# Mutating a nanobody against a putative pterin-4-alpha-carbinolamine dehydratase

The surface covered by this nanobody centred on a strand and an adjoining loop, where exposed hydrophobic side chains lay among charged residues, some from nearby helices. It belonged to a putative pterin-4-alpha-carbinolamine dehydratase from Planctomycetota. All structures and changes in binding described here were computed, not measured.

Target sequence: MAKKPTRPAAGSGPSKAAAAPSAPTSAGGNHAPVISDAEIETRLTTMPEWGHVGEALQRTFIFPDFVKAMTFVDRVAEEAEKAQHHPDILIRYNKVTMTLSTHDSGGITQKDFDLAQAMDRLA

Starting nanobody: QWQLVESGGGLVQAGGSLRLSCTASGFTISNVYLGWYRQTAGNEREWVAFISTRGRPWYADSVKGRFTISRDNAKNTVYLQMNSLKPEDTAVYYCAASPFFSDDDSWGQGTPVTVSS

In silico complex, binder last:
Amino acid sequence: MAKKPTRPAAGSGPSKAAAAPSAPTSAGGNHAPVISDAEIETRLTTMPEWGHVGEALQRTFIFPDFVKAMTFVDRVAEEAEKAQHHPDILIRYNKVTMTLSTHDSGGITQKDFDLAQAMDRLA
Amino acid sequence: QWQLVESGGGLVQAGGSLRLSCTASGFTISNVYLGWYRQTAGNEREWVAFISTRGRPWYADSVKGRFTISRDNAKNTVYLQMNSLKPEDTAVYYCAASPFFSDDDSWGQGTPVTVSS
């Protein structure tokens, strides 16, 4: 098939995993507060491309080709560095899966939602 | 099953216009990335235009300024408005959908476009 990109096998999309036992909560924290599952679900109603997967937000972005996908990744890198908060990035040709969590807080925080919204603006 | 049906192709003189339509059935296009590709005899398909779930378009350099991609989610349809057509635009045009939650693209049957000089 001419010009159809070769597509790597992909497993992406929102899912709800069974909750793992809670990690210890930091006392007197320098860490951003963890957002409750109920509040996460409420916020995700206005961000339908994002899913709550385990203790992370996840979205797959799709582009016309690899160069366009990498340009997006570079723009995300700039925003992540400004925010001092970085995603996990999985690149499969023209598909980019972004996974956001706040490891120091042991969950999803406002930092994750802020960067998710920045990625949506860049897409 | 997911189906895409292209229409609107045909024969047109250079400088003319055509509008291609691609109507989806079996799924709602609001959660998919959509594109138009074209293929000439003896060559691989090339992407022509692409539109994100939020409506951001991309165009191949060869068609920028002449072609416009758009979507109408209410009609479950994506369009390609082709203006200032050139003989080099002669190809079979395919619609493709790349779903948000799947790695399997869906393709239409193709609609031939011939631009005569």

Residues are numbered sequentially along each chain, not by an antibody scheme, and mutations always refer to the binder. In the starting model, binder Y33, W47, F50, W58 and S98 together covered target I62, F63 and P64. Binder R54 formed salt bridges with target E49 and D120, while in CDR3, the binder's third binding loop, F100 rested against target E49.

Round 1. With W58I and F101N introduced, the predicted verdict for binding was impairment, and the starting design stayed. Binder W58 had lain against target F63, P64 and K68, whereas binder F101 had only grazed target S12 and P48. The variant could not be placed reliably on the target. Losing the broad tryptophan ring was a plausible cause, though neither mutation was tested alone.

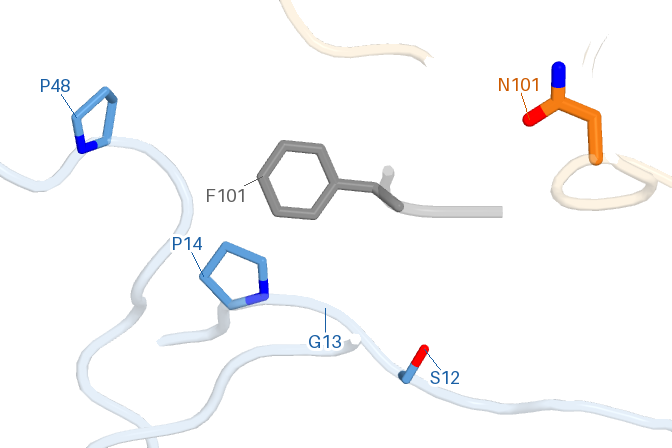
F101N, overlaid on the earlier pose, with the old side chain in gray, the new one in orange and target S12, G13, P14 and P48 in blue. The close-ups each come from a single predicted structure, whose polar contacts are dashed; the text counts only contacts that most of the models share.

Round 2. In the Y33D and D103E variant, the modelled bond with the target was weaker than in the starting design, which was kept. Binder Y33 had hydrogen-bonded to target R59 and leaned on target I62, and binder D103 had made a backbone hydrogen bond to target K95. No dependable pose emerged. Aspartate might complement an arginine, but probably could not replace the ring's hydrophobic contact.

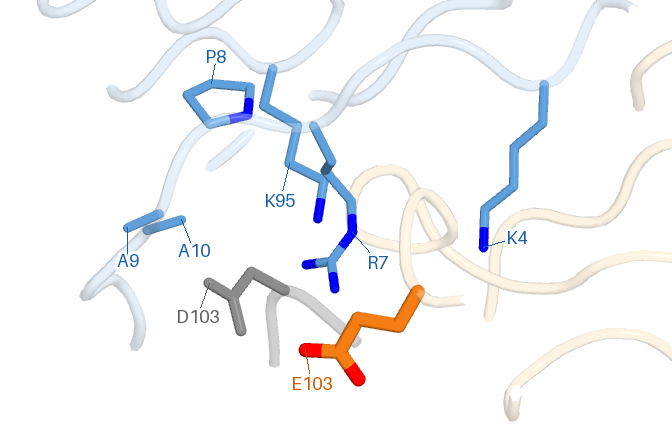
D103E, overlaid on the earlier pose, near target K4, R7 and K95.

Round 3. The variant with Y33A, W58Y and D103I was predicted to bind worse and was set aside. It removed the ring beside target I62, shrank the one over target F63 and P64, and put a hydrophobic side chain near target K95. Its placement was uncertain, and any of these could have contributed.

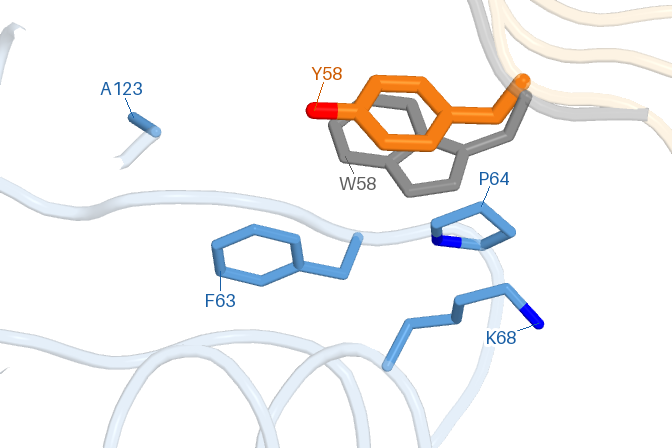
W58Y, overlaid on the earlier pose, near target F63, P64, K68 and A123.

Round 4. Introducing P57T and F100Y brought a predicted improvement, and both were carried forward. Binder position 57 had no lasting target contact before or after. The pose shifted: binder Y100 brushed target P48 and T60 where phenylalanine had pressed on target E49, and binder Y33 gained contact with target F61. Removing proline may have relaxed CDR2, or the added hydroxyl may have suited this polar edge.

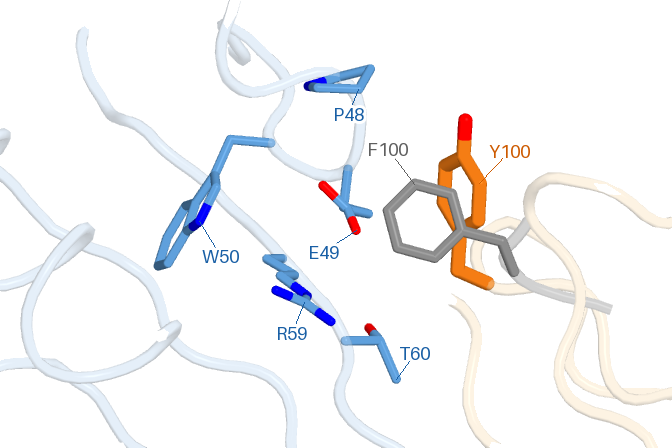
F100Y beside target P48, E49, R59 and T60.

Round 5. In the S52N variant, computed binding was stronger than in the best design so far, so the mutation was kept. Serine had made no steady contact, while the longer asparagine just reached target A123. Binder W47 also gained packing against target D65. These small differences did not clearly explain the gain.

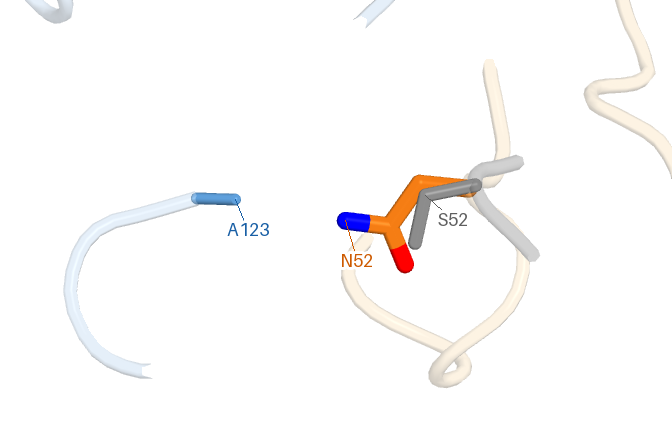
S52N beside target A123.

Round 6. The T53Y and S98P variant was predicted to bind far worse and was dropped. Binder T53 had fitted against target E49 and hydrogen-bonded to it, while binder S98 had lightly touched target I62. The model gave no trustworthy arrangement. Tyrosine may have been too bulky for the threonine's place, and proline may have distorted the base of CDR3.

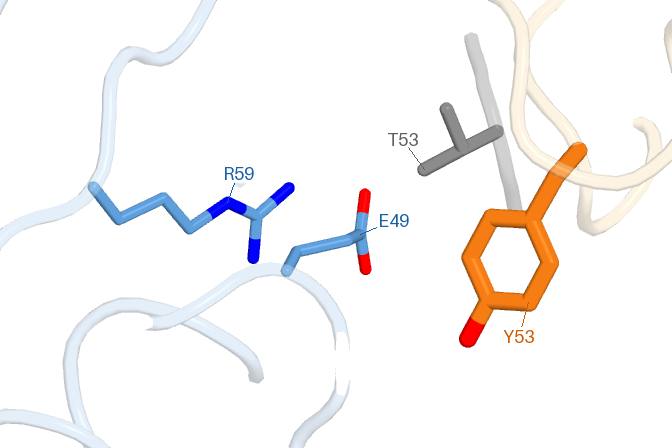
T53Y, overlaid on the earlier pose, near target E49 and R59.

Round 7. With Y33V, T53V and Y100N, the predicted verdict was severe impairment, and none was retained. In the best design so far, binder Y33 hydrogen-bonded to target R59, binder T53 to target E49, and binder Y100 to the backbone of target P48. Valine has no hydroxyl to offer, and neither valine nor asparagine has a ring for packing. Without a reliable pose, these likely losses could not be told apart.

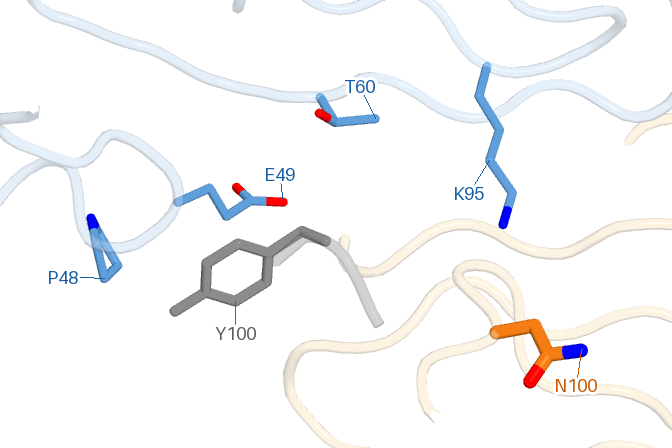
Y100N, overlaid on the earlier pose, near target P48, E49, T60 and K95.

Round 8. In the F50L and D104I variant, the modelled bond was far weaker, and the best design so far stood. Binder F50 had spanned target I62, F63 and P64, whereas binder D104 by then only skimmed target K95. The variant's position was unresolved. Leucine is hydrophobic but lacks a flat face, so poorer coverage of the central patch seemed the likelier cause.

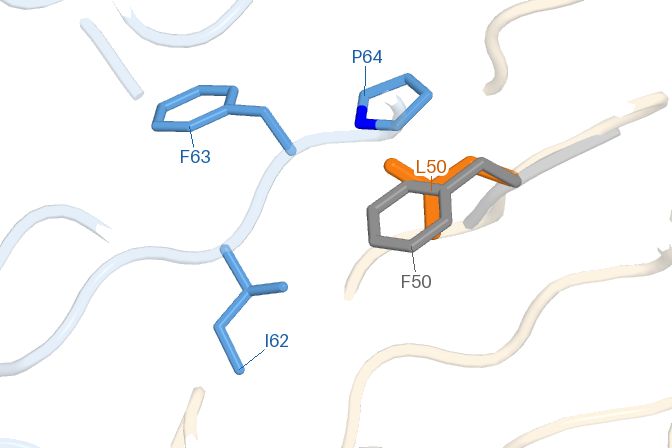
F50L, overlaid on the earlier pose, near target I62, F63 and P64.

Round 9. The P99R and Y100G variant was predicted to bind better and became the best design so far. Binder R99, like the proline, scarcely met target I62. Binder G100 gave up the tyrosine's contacts with target P48 and E49 and made a backbone hydrogen bond to target K95. The pose changed, and binder F101 settled against target T60, L90 and R92. Removing a proline and adding a glycine probably let the loop bend to seat that ring, so a lost side chain may be repaid through its neighbour.

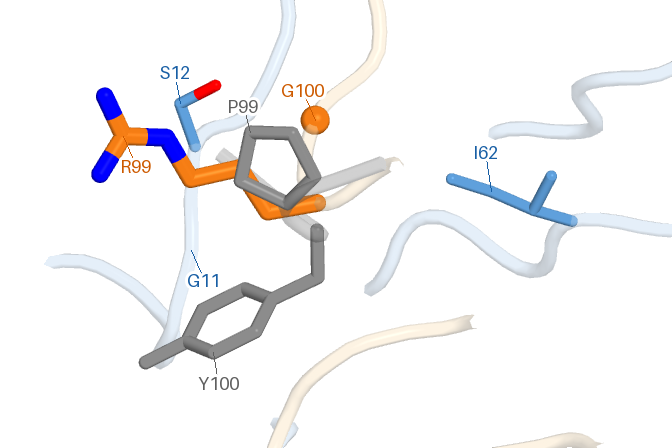
Y100G and P99R near target G11, S12 and I62, with the old binder overlaid on the new pose.

Round 10. Introducing F101R led to a large predicted impairment, so phenylalanine stayed. Its ring had lain against target T60, L90, R92 and K95, and its backbone had hydrogen-bonded to target R92. The variant could not be positioned with confidence. Arginine and lysine have hydrocarbon stems on which a ring can rest, but their positive tips probably repelled an incoming arginine.

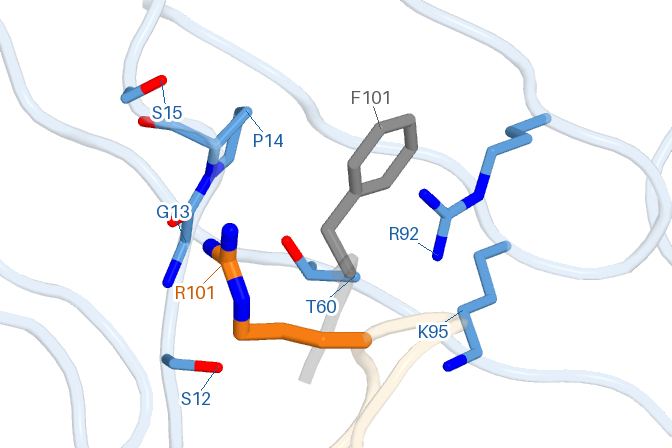
F101R, overlaid on the earlier pose, near target T60, R92 and K95.

Round 11. In the F101Y variant, computed binding was about as strong as in the best design so far, which was kept. Tyrosine still met target T60 and R92, but no longer target L90 or K95. As the pose moved, binder R56 lost its contacts with target A123, and binder S98 its packing against target I62. Another neutral ring was apparently tolerated, with no net benefit from the hydroxyl.

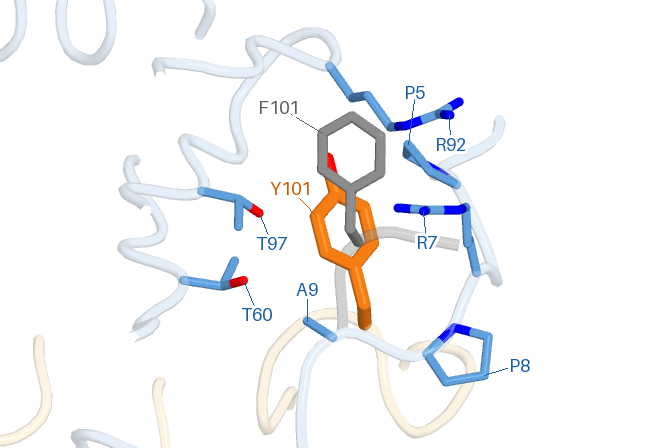
F101Y beside target R7, T60, R92 and T97.

Round 12. The variant with R99H, F101W and D103Q was predicted to bind better, and all were carried forward. Binder W101 kept the phenylalanine's contacts, extended to target T97 and added a backbone hydrogen bond to target K95. Binder H99 had no persistent contact, and binder Q103 preserved the backbone bond to target K95. The larger ring plausibly filled this surface more fully, although its contribution was not isolated.

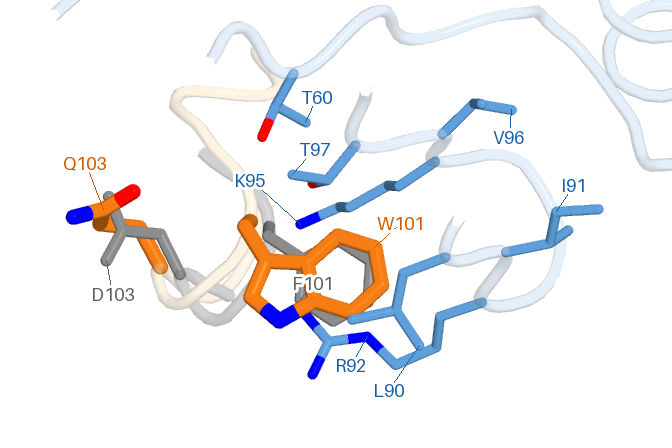
F101W and D103Q beside target T60, L90, R92, K95 and T97.

Round 13. With N52T, W58E and W101N, the predicted verdict was heavy impairment, and the variant was discarded. Binder E58 traded the ring's packing against target F63, P64 and K68 for a salt bridge to that lysine. Binder T52 and N101 made no steady contact. In the altered pose, binder D105 paired with target K95, while binder G100 lost its bond there. New charge pairs apparently could not make up for the lost aromatic surface.

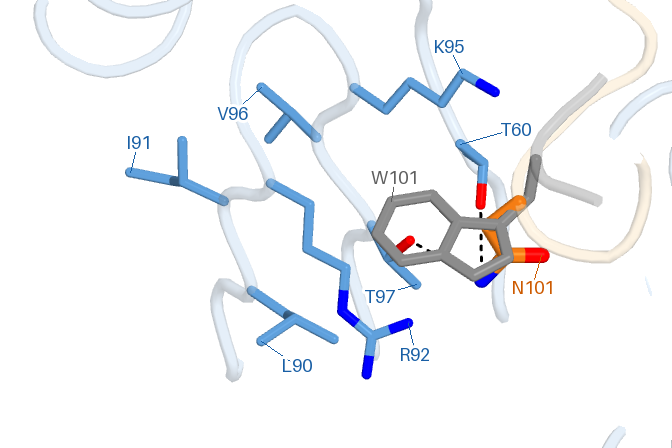
W101N with target T60, L90, R92, K95 and T97.

Round 14. In the D105K variant, the modelled bond was far weaker, so aspartate stayed. It had only grazed target K95, and the lysine made no stable contact. The pose shifted, separating binder S98 from target I62 and binder W101 from target T60, and rearranging the loop's backbone hydrogen bonds. Reversing the charge may have repelled target K95 or reshaped CDR3. A faint contact did not make this position safe to change.

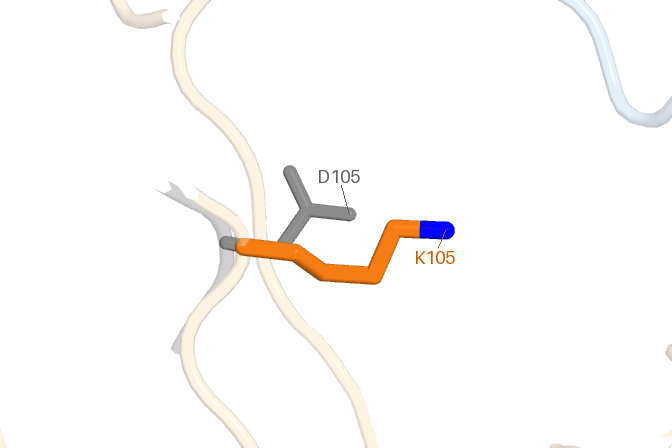
D105K, with the old binder overlaid on the new pose and no target residue close enough to be drawn.

Round 15. The variant with F50V, W58Y and S98L was predicted to bind far worse and was not kept. Binder V50 reached target P64 but no longer target I62 or F63, whereas binder Y58 and L98 kept their predecessors' partners. Binder G100 and W101 lost their backbone hydrogen bonds to the target, though binder H99 and D105 gained links to target K95. Valine may have left a gap, or leucine may have displaced CDR3.

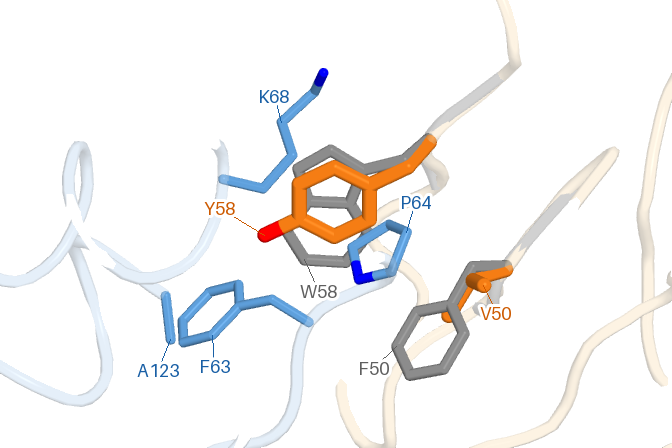
W58Y and F50V near target F63, P64 and K68, with the old binder overlaid on the new pose.

Round 16. Introducing G100H and W101F impaired predicted binding, and neither was retained. In a changed pose, binder H100 lacked the glycine's bond to target K95 and only brushed target T60 and I62, while binder F101 had no steady contact. Phenylalanine had packed well next to glycine in round 9, which suggested that histidine hindered the loop shape that seated the ring.

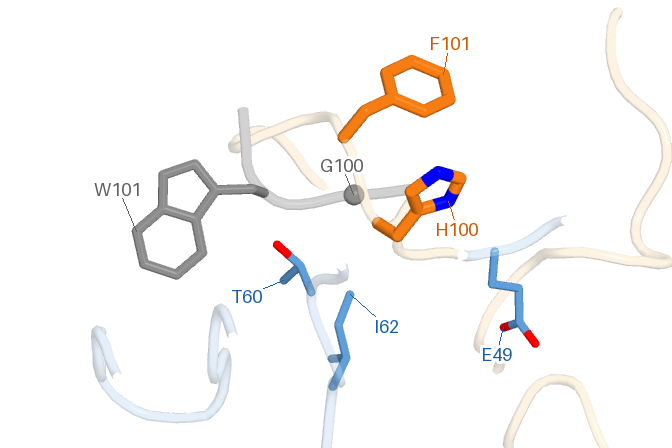
W101F and G100H near target E49, T60 and I62, with the old binder overlaid on the new pose.

Round 17. In the R56F and W58Y variant, computed binding was weaker, leaving the best design so far in place. Binder F56 removed a positive charge near target R75, but also lost the arginine's hydrogen bond to the backbone of target L122 and found no lasting partner. Binder Y58 kept target P64 and K68 but lost target F63. These losses seemingly outweighed any relief of repulsion.

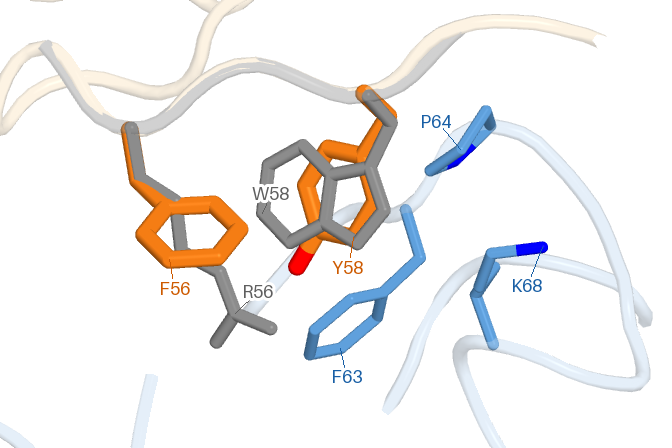
W58Y and R56F near target F63, P64 and K68, with the old binder overlaid on the new pose.

The best design overall came from round 12 and was predicted to bind far better than the start. Relative to that sequence it carried S52N, P57T, P99H, F100G, F101W and D103Q.

Final nanobody: QWQLVESGGGLVQAGGSLRLSCTASGFTISNVYLGWYRQTAGNEREWVAFINTRGRTWYADSVKGRFTISRDNAKNTVYLQMNSLKPEDTAVYYCAASHGWSQDDSWGQGTPVTVSS

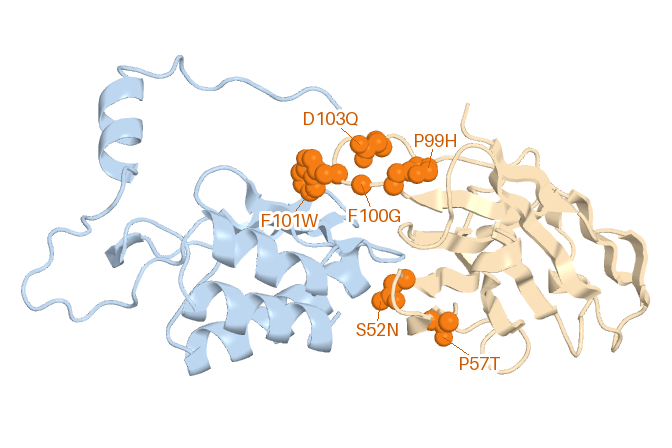
The final complex, with the target in pale blue, the binder in pale orange and side chains that differ from the start as orange spheres.

For this target, the predictions favored aromatic cover in two places. Binder Y33, W47, F50 and W58 carried the contact around target I62, F63 and P64. Every variant that replaced Y33, F50 or W58 fared worse, although each had other mutations too. Against target T60, L90, R92, K95 and T97, binder position 101 was best served by a neutral ring, tryptophan in the best design, with glycine at binder position 100 apparently helping to seat it.

Around these patches, the favored design kept a small hydrogen-bonding side chain at binder T53, a positive one at binder R54 for target E49 and D120, and CDR3 backbone hydrogen bonds to target R92 and K95. The predictions argued most directly against positive charge at binder positions 101 and 105, and more tentatively against shrinking the central rings or adding bulk at binder position 100 once its neighbour was seated.